Side-chain changes in a minibinder against a Dyadobacter HTH domain-containing protein

The chemical problem at this site is to cover an uneven, largely nonpolar surface while also accommodating its polar groups. On this HTH domain-containing protein from Dyadobacter, aliphatic and aromatic side chains lie alongside acidic residues and a loop with exposed backbone. Burying the nonpolar groups is generally favorable, whereas burying a charge or a backbone amide without a partner has a cost.

Target sequence, possibly one domain of the protein: MDLTKYIERLDRLHRLISSKATGSPADLAAKLNISKRALHEYLGVMREMGAPIVFCHSRRTYYYERSVKFNMGFQGLNDEKAQSSE

Starting binder, a 90-residue minibinder: SEEEAARAVLREMLAELERYLEQVDGLDEDEEVRSARNFLLAYRSFVRMVARSDSPEAARAAEREGERQRPAFEEFLRRKRRRRRKKKKQ

The two are predicted to dock like this:
């Protein structure tokens, strides 16, 4: 596991929560190919970033309680690193 | 041992990341500062996970990424600290 894969996993988690497409905690952990313990750790760091993650039992999905812009990086590095695709 | 050296490197990296987070918390909030803080939080969480794996290979990879990132991050901090002082004068 390297940092790039770690950030990609966080980004994927963000997308699933944004689209209300996670399923139960067990379903989400399986989608990401991680343990439920690891999932809670990922969710914890996202909450530390300020993400208002809530679980809806009736819909069986995580969702954001309010609008979220999920960005990681600093100017000149994160944007420029992604730009060199060929 | 290789494991002991890796643990020492990761410990130093965590200390550096805490110091960076403190510096970022001292900056005026804007989109760039928020994004940088999120990156540092993700990176700290990643280093903690690498430390639990007790893998020297993962530790070396984490160290290389940190060395690669440091110069641009220091420049980012320097630039933001200058903007903070100018805003307070207004």
């Amino acid at each position: 596991m390297d940092l790039t894969k770690y950030i990609e996993r966080l980004d994927r988690l963000h997308r699933l929560i944004s689209s209300k497409a996670t399923g139960s905690p067990a379903d989400l952990a399986a989608k990401l190919n991680i343990s439920k313990r690891a999932l809670h750790e990922y969710l914890g760091v996202m909450r530390e970033m300020g993400a208002p993650i809530v679980f809806c039992h009736s819909r069986r999905t995580y969702y954001y309680e309010r609008s979220v812009k999920f960005n990681m990086g600093f100017q000149g590095l994160n944007d420029e690193k992604a730009q060199s695709s060929e | 041992s290789e494991e002991e050296a890796a643990r020492a490197v990761l410990r130093e990296m965590l200390a550096e990341l805490e110091r960076y987070l403190e510096q970022v918390d001292g900056l005026d909030e804007d989109e760039e500062v928020r994004s940088a803080r999120n990156f540092l939080l993700a990176y700290r969480s990643f280093v903690r996970m690498v430390a639990r794996s007790d893998s020297p290979e993962a530790a070396r990879a984490a160290e290389r990424e940190g060395e690669r990132q440091r110069p641009a991050f220091e420049e980012f901090l320097r630039r933001k600290r200058r903007r903070r002082r100018k805003k307070k004068k207004q």

All structures are computed, and every stated effect on binding is a model's judgment of the interface, with no measurement behind it.

In the starting design, binder helix 2 makes most of the contacts. It runs from the target loop at N71 to F74, past target V45, E48 and M49, to the N-terminal patch around target L3 and Y6. Helix 3 adds contacts with target L3 and F74. Each variant is made from the running best and compared with it.

1. F46H, in binder helix 2, leaves the modelled interaction about as strong as before. The phenylalanine lies against target M1, D2, L3 and Y6. Histidine gives up M1, keeps the others and forms a hydrogen bond to the backbone of L3, while binder R52 comes close to the like charge of target R37. The new polar bond may offset the smaller nonpolar surface. The starting design remains the running best.

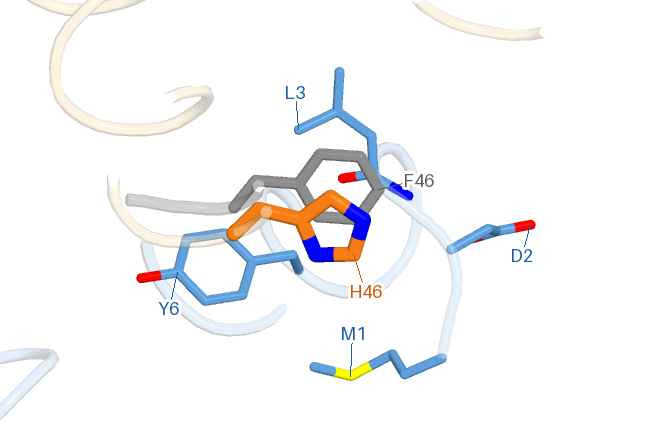
Binder change F46H beside target M1, D2, L3 and Y6, with the old side chain in gray, the new one in orange and target residues in blue. Each close-up shows one of several predicted models, with close polar atoms joined by dashes; the text counts only contacts that most of the models share.

2. E31W, in helix 2, scores about level with the running best. The glutamate only grazes target N71, and tryptophan finds no lasting partner. Binder R52 again approaches target R37. A large ring probably offers little at a peripheral position where it has nothing to cover, and the change is not kept.

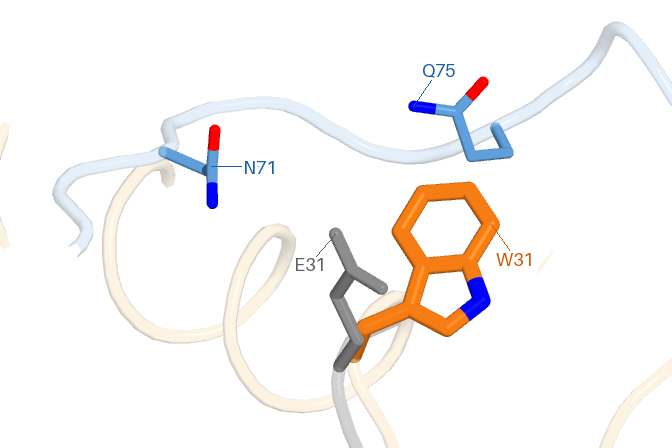
Binder change E31W with target N71 and Q75.

3. F46V, in helix 2, is expected to hurt binding severely. Where phenylalanine spans target M1, D2, L3 and Y6, the valine variant cannot be placed reliably on the target at all. Since histidine is tolerated, the likely problem is the loss of a ring's reach and flat face. Valine also branches at its β-carbon, which suits a helix poorly. F46 stays.

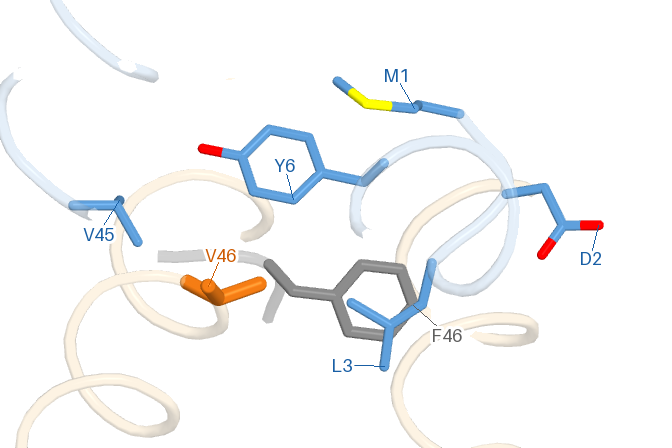
Binder change F46V with target M1, D2, L3, Y6 and V45.

4. E65I, in helix 3, makes the design far less likely to bind, by the model. The glutamate rests against target L3, and with isoleucine the predicted arrangement of the complex becomes uncertain. A nonpolar residue might seem a natural neighbor for leucine, so this contact does not explain the result. Glutamate may be useful because it offers methylene groups to L3 while its charged tip stays in water. E65 is retained.

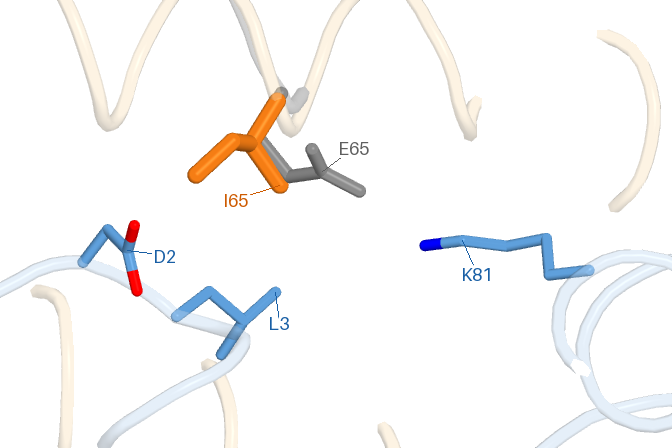
Binder change E65I, laid onto the earlier design's pose, with target D2, L3 and K81.

5. F76H, in helix 3, has no clear effect on predicted binding. The phenylalanine only brushes target F74, whereas histidine sits against it more fully. Elsewhere, binder F39 loses touch with target G73. The small gain and loss may cancel, and the running best is unchanged.

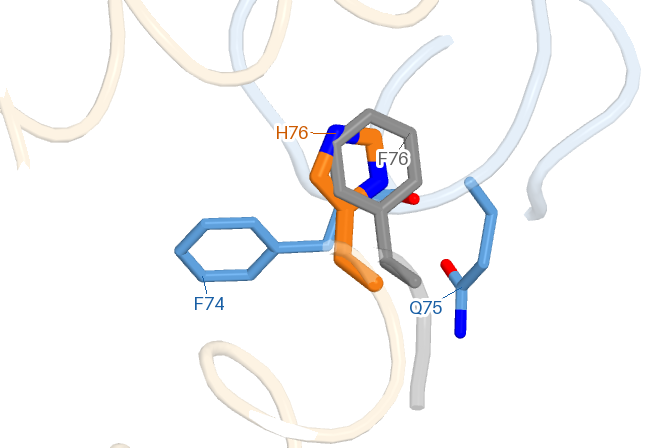
Binder change F76H with target F74 and Q75.

6. F46Y, in helix 2, is expected to bind about as well as the running best. Tyrosine preserves the packing against target D2, L3 and Y6 and replaces the packing against M1 with a hydrogen bond to its backbone. Farther away, binder E31 forms a salt bridge with target K69, binder E32 meets target G76, and binder R52 nears the like-charged target R37. The pattern so far suggests that position 46 needs a ring but accepts polar atoms on it. The change is not carried forward.

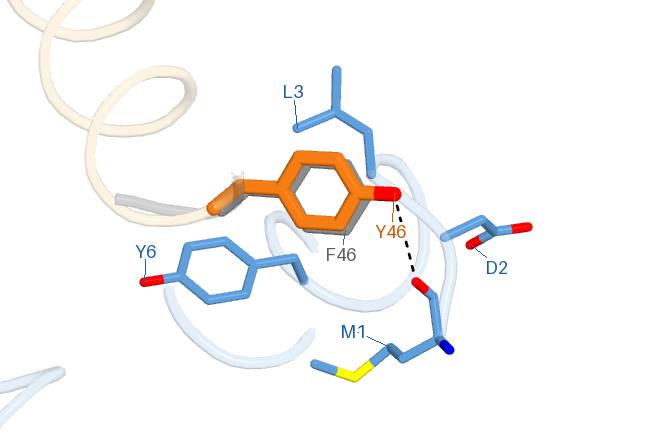
Binder change F46Y with target M1, D2, L3 and Y6.

7. E32A/Y43D/M49K, all in helix 2, scores far below the running best. Beforehand, binder E32 has no persistent contact, Y43 lies against target L3, and binder M49 covers target M1 and Y6. The variant has no dependable docked structure. Placing two charges against the nonpolar N-terminal patch plausibly carries a high desolvation cost, although the effects of the three changes cannot be separated. None is kept.

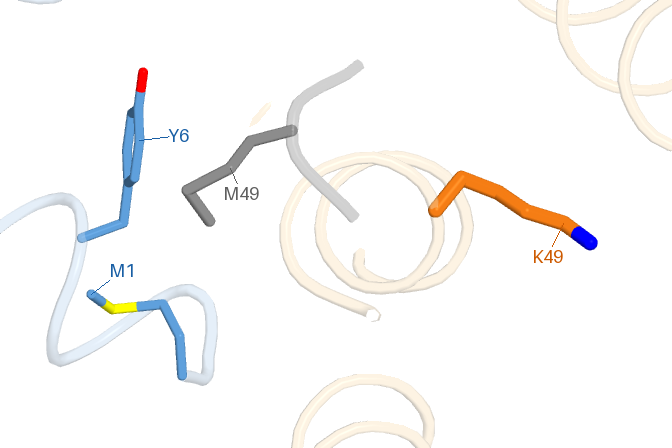
Binder change M49K, laid onto the earlier design's pose, with target M1 and Y6.

8. With S45I, in helix 2, the modelled interaction gets much weaker. Serine fits against target Y6 and V45 and hydrogen-bonds to Y6. Isoleucine loses Y6 and touches V45 and E48 instead. Binder L41 also parts from target E48, and binder M49 from target Y6. A new bond from the backbone of binder A42 to target Y6 appears, and binder R34 moves against the like-charged target K69. The branched side chain is probably too bulky for this close approach and disturbs its neighbors, so S45 stays.

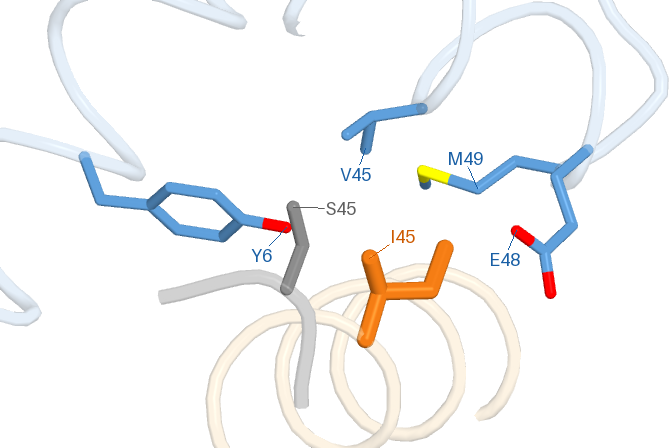
Binder change S45I with target Y6, V45, E48 and M49.

9. L41A, in helix 2, is expected to give a much weaker binder. Leucine reaches both target E48 and M49, while alanine reaches only M49. Binder S35 also loses its packing against target N71, and F46 against target M1, although F39 gains target L77. Leucine appears to fill space that a methyl group cannot, and may help seat the whole helix. It is retained.

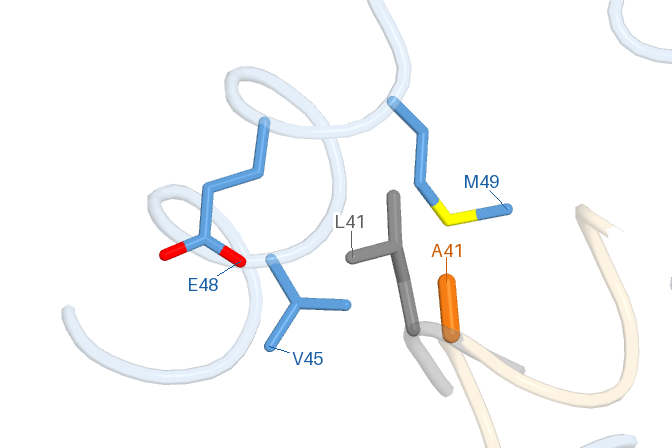
Binder change L41A with target V45, E48 and M49.

10. L41K/E65L/A72V, spanning helices 2 and 3, is expected to hurt substantially. In the running best, L41 contacts target E48 and M49, E65 contacts target L3, and A72 has no regular partner. The model cannot settle on a placement for the variant. Positions 41 and 65 have each proved sensitive alone, so either could contribute, but no single change can be blamed. All three are discarded.

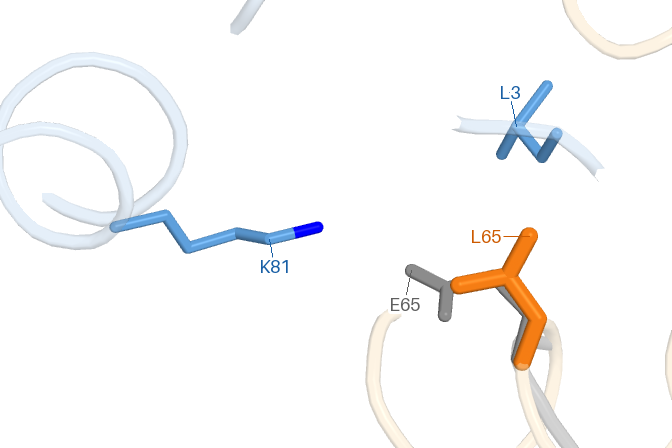
Binder change E65L, laid onto the earlier design's pose, with target L3 and K81.

11. F73Y, in helix 3, leaves the design about as likely to bind, by the model. Both rings lie against target F74, and the added hydroxyl makes no new interaction. The two residues seem to fill the position in much the same way. The starting design is still the running best.

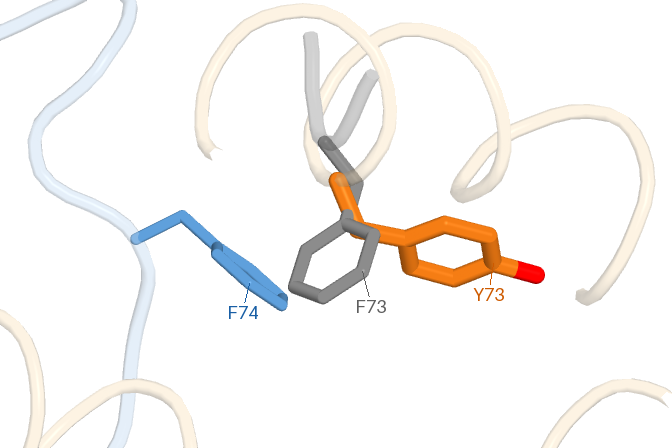
Binder change F73Y with target F74.

12. A36Q/F39L/R44M, all in helix 2, scores below the running best. Originally A36 touches target F74, F39 nestles among target L3, I7, M72, G73 and F74, and R44 forms a salt bridge with target E48. Afterward, Q36 and M44 have no stable contacts and L39 only skims I7. The binder shifts, and its S35 loses both the packing against target N71 and a hydrogen bond to the G73 backbone. Losing the central ring is a plausible cause, but the other changes also remove interactions. The variant is set aside.

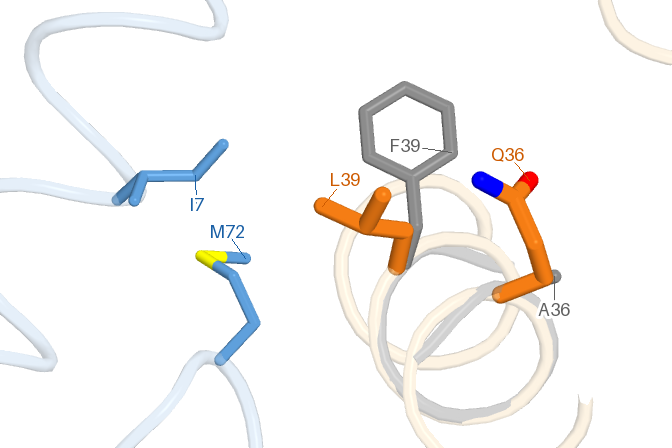
Binder changes F39L and A36Q, with the old binder laid onto the new pose, beside target I7 and M72.

13. With F73S, in helix 3, the modelled interaction gets stronger. Serine still touches target F74, which now also meets binder L40 and A72. Binder E31 gains a salt bridge with target K69. As tyrosine makes no difference here, a reasonable inference is that either ring takes up room, and that a small residue lets target F74 settle between the two binder helices. This variant becomes the running best.

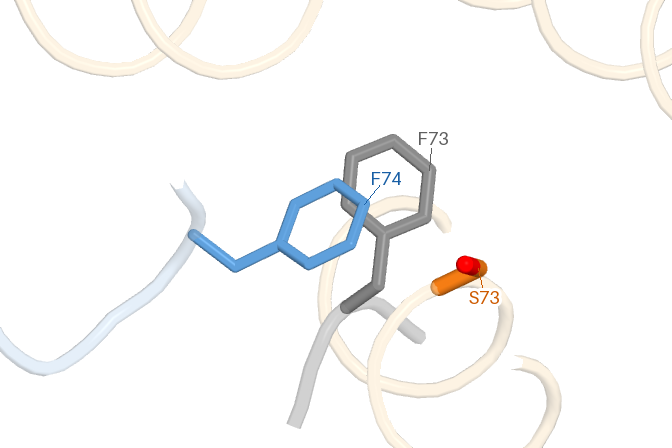
Binder change F73S with target F74.

14. E32R, in helix 2, is expected to be a far weaker binder than the new running best. The glutamate makes only glancing contact with target G73, yet the arginine variant yields no trustworthy complex. So slight a contact does not account for the loss. Charge reversal may upset the local electrostatics, including those within the binder. E32 stays.

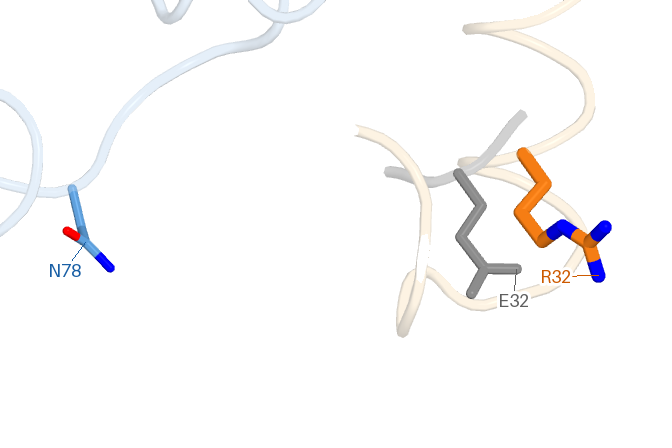
Binder change E32R with target N78.

15. A36G/F46H/R64K, across helices 2 and 3, scores about the same as the running best. Glycine keeps the backbone hydrogen bond to target G73 but loses alanine's contact with target F74. H46 lies against target D2, L3 and Y6, as phenylalanine does, and trades packing against M1 for a bond to its backbone. Neither arginine nor lysine at position 64 engages the target consistently, while binder Q69 gains contact with target L3. The exchanges may balance out, and F73S alone is carried forward.

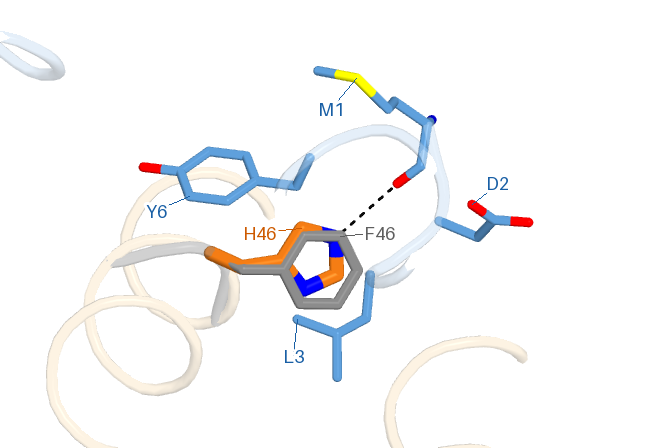
Binder change F46H with target M1, D2, L3 and Y6.

16. Y43F/S45A/F46H, all in helix 2, is expected to help. F43 keeps the tyrosine's contact with target L3. A45 stays against target Y6 and V45 without serine's hydrogen bond, which suggests that small size matters more there than the hydroxyl. H46 retains target D2, L3 and Y6, drops M1 and bonds to the L3 backbone, and binder E32 gains contact with target Q75. Removing two hydroxyls may make this face cheaper to bury, and alanine favors helix formation. F46H alone is neutral in the starting design, but no variant isolates the source of the gain. All three changes are kept.

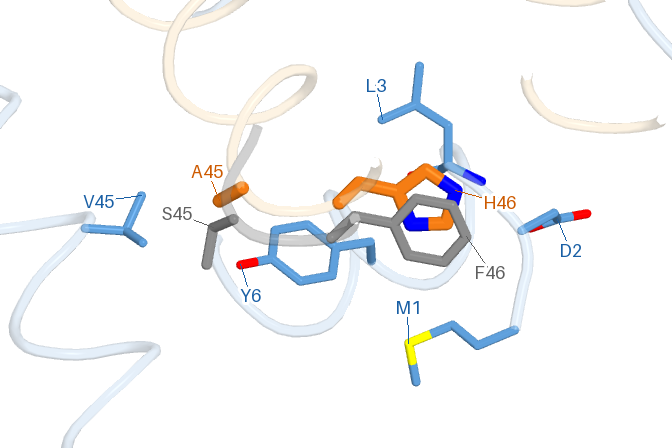
Binder changes F46H and S45A with target M1, D2, L3, Y6 and V45.

The best design overall is variant 16, which carries Y43F/S45A/F46H/F73S. It scores above the starting design, and its interface is predicted with confidence.

Final sequence: SEEEAARAVLREMLAELERYLEQVDGLDEDEEVRSARNFLLAFRAHVRMVARSDSPEAARAAEREGERQRPASEEFLRRKRRRRRKKKKQ

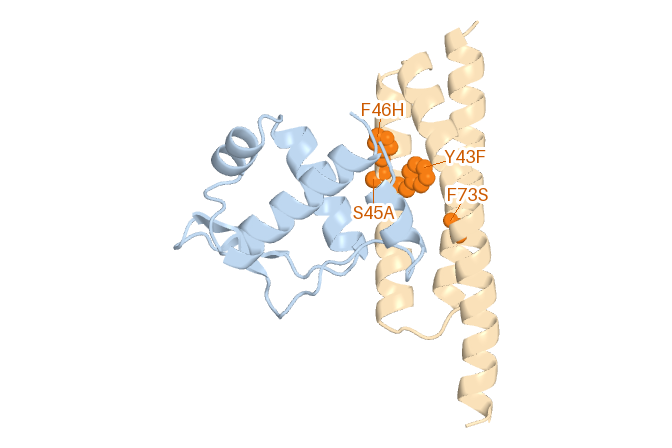
The whole final complex, with the target in pale blue, the binder in pale orange and the side chains that differ from the start as orange spheres.

The predictions favor a binder that presents one helix with a largely nonpolar face. In the modelled interface, F39 sits centrally among target L3, I7 and M72 to F74, and L41 covers target E48 and M49. Binder F43 and M49 lie over the N-terminal patch. Position 46 needs a ring, with phenylalanine, tyrosine and histidine all accepted. Small residues are favored at position 45, against target Y6 and V45, and at position 73, where serine appears to leave room for target F74.

Polar contacts frame this face, although none is tested alone. Binder S35, A36 and N38 hydrogen-bond to the target backbone at N71 and G73, and binder R44 and R52 pair with target E48 and E41. The predictions also favor keeping the binder's glutamates at 32 and 65, despite their modest contacts. They argue against bulk at 45, against shortening 41 or 46 to a small aliphatic residue and, less certainly, against removing the ring at 39 or placing charges at 43 and 49.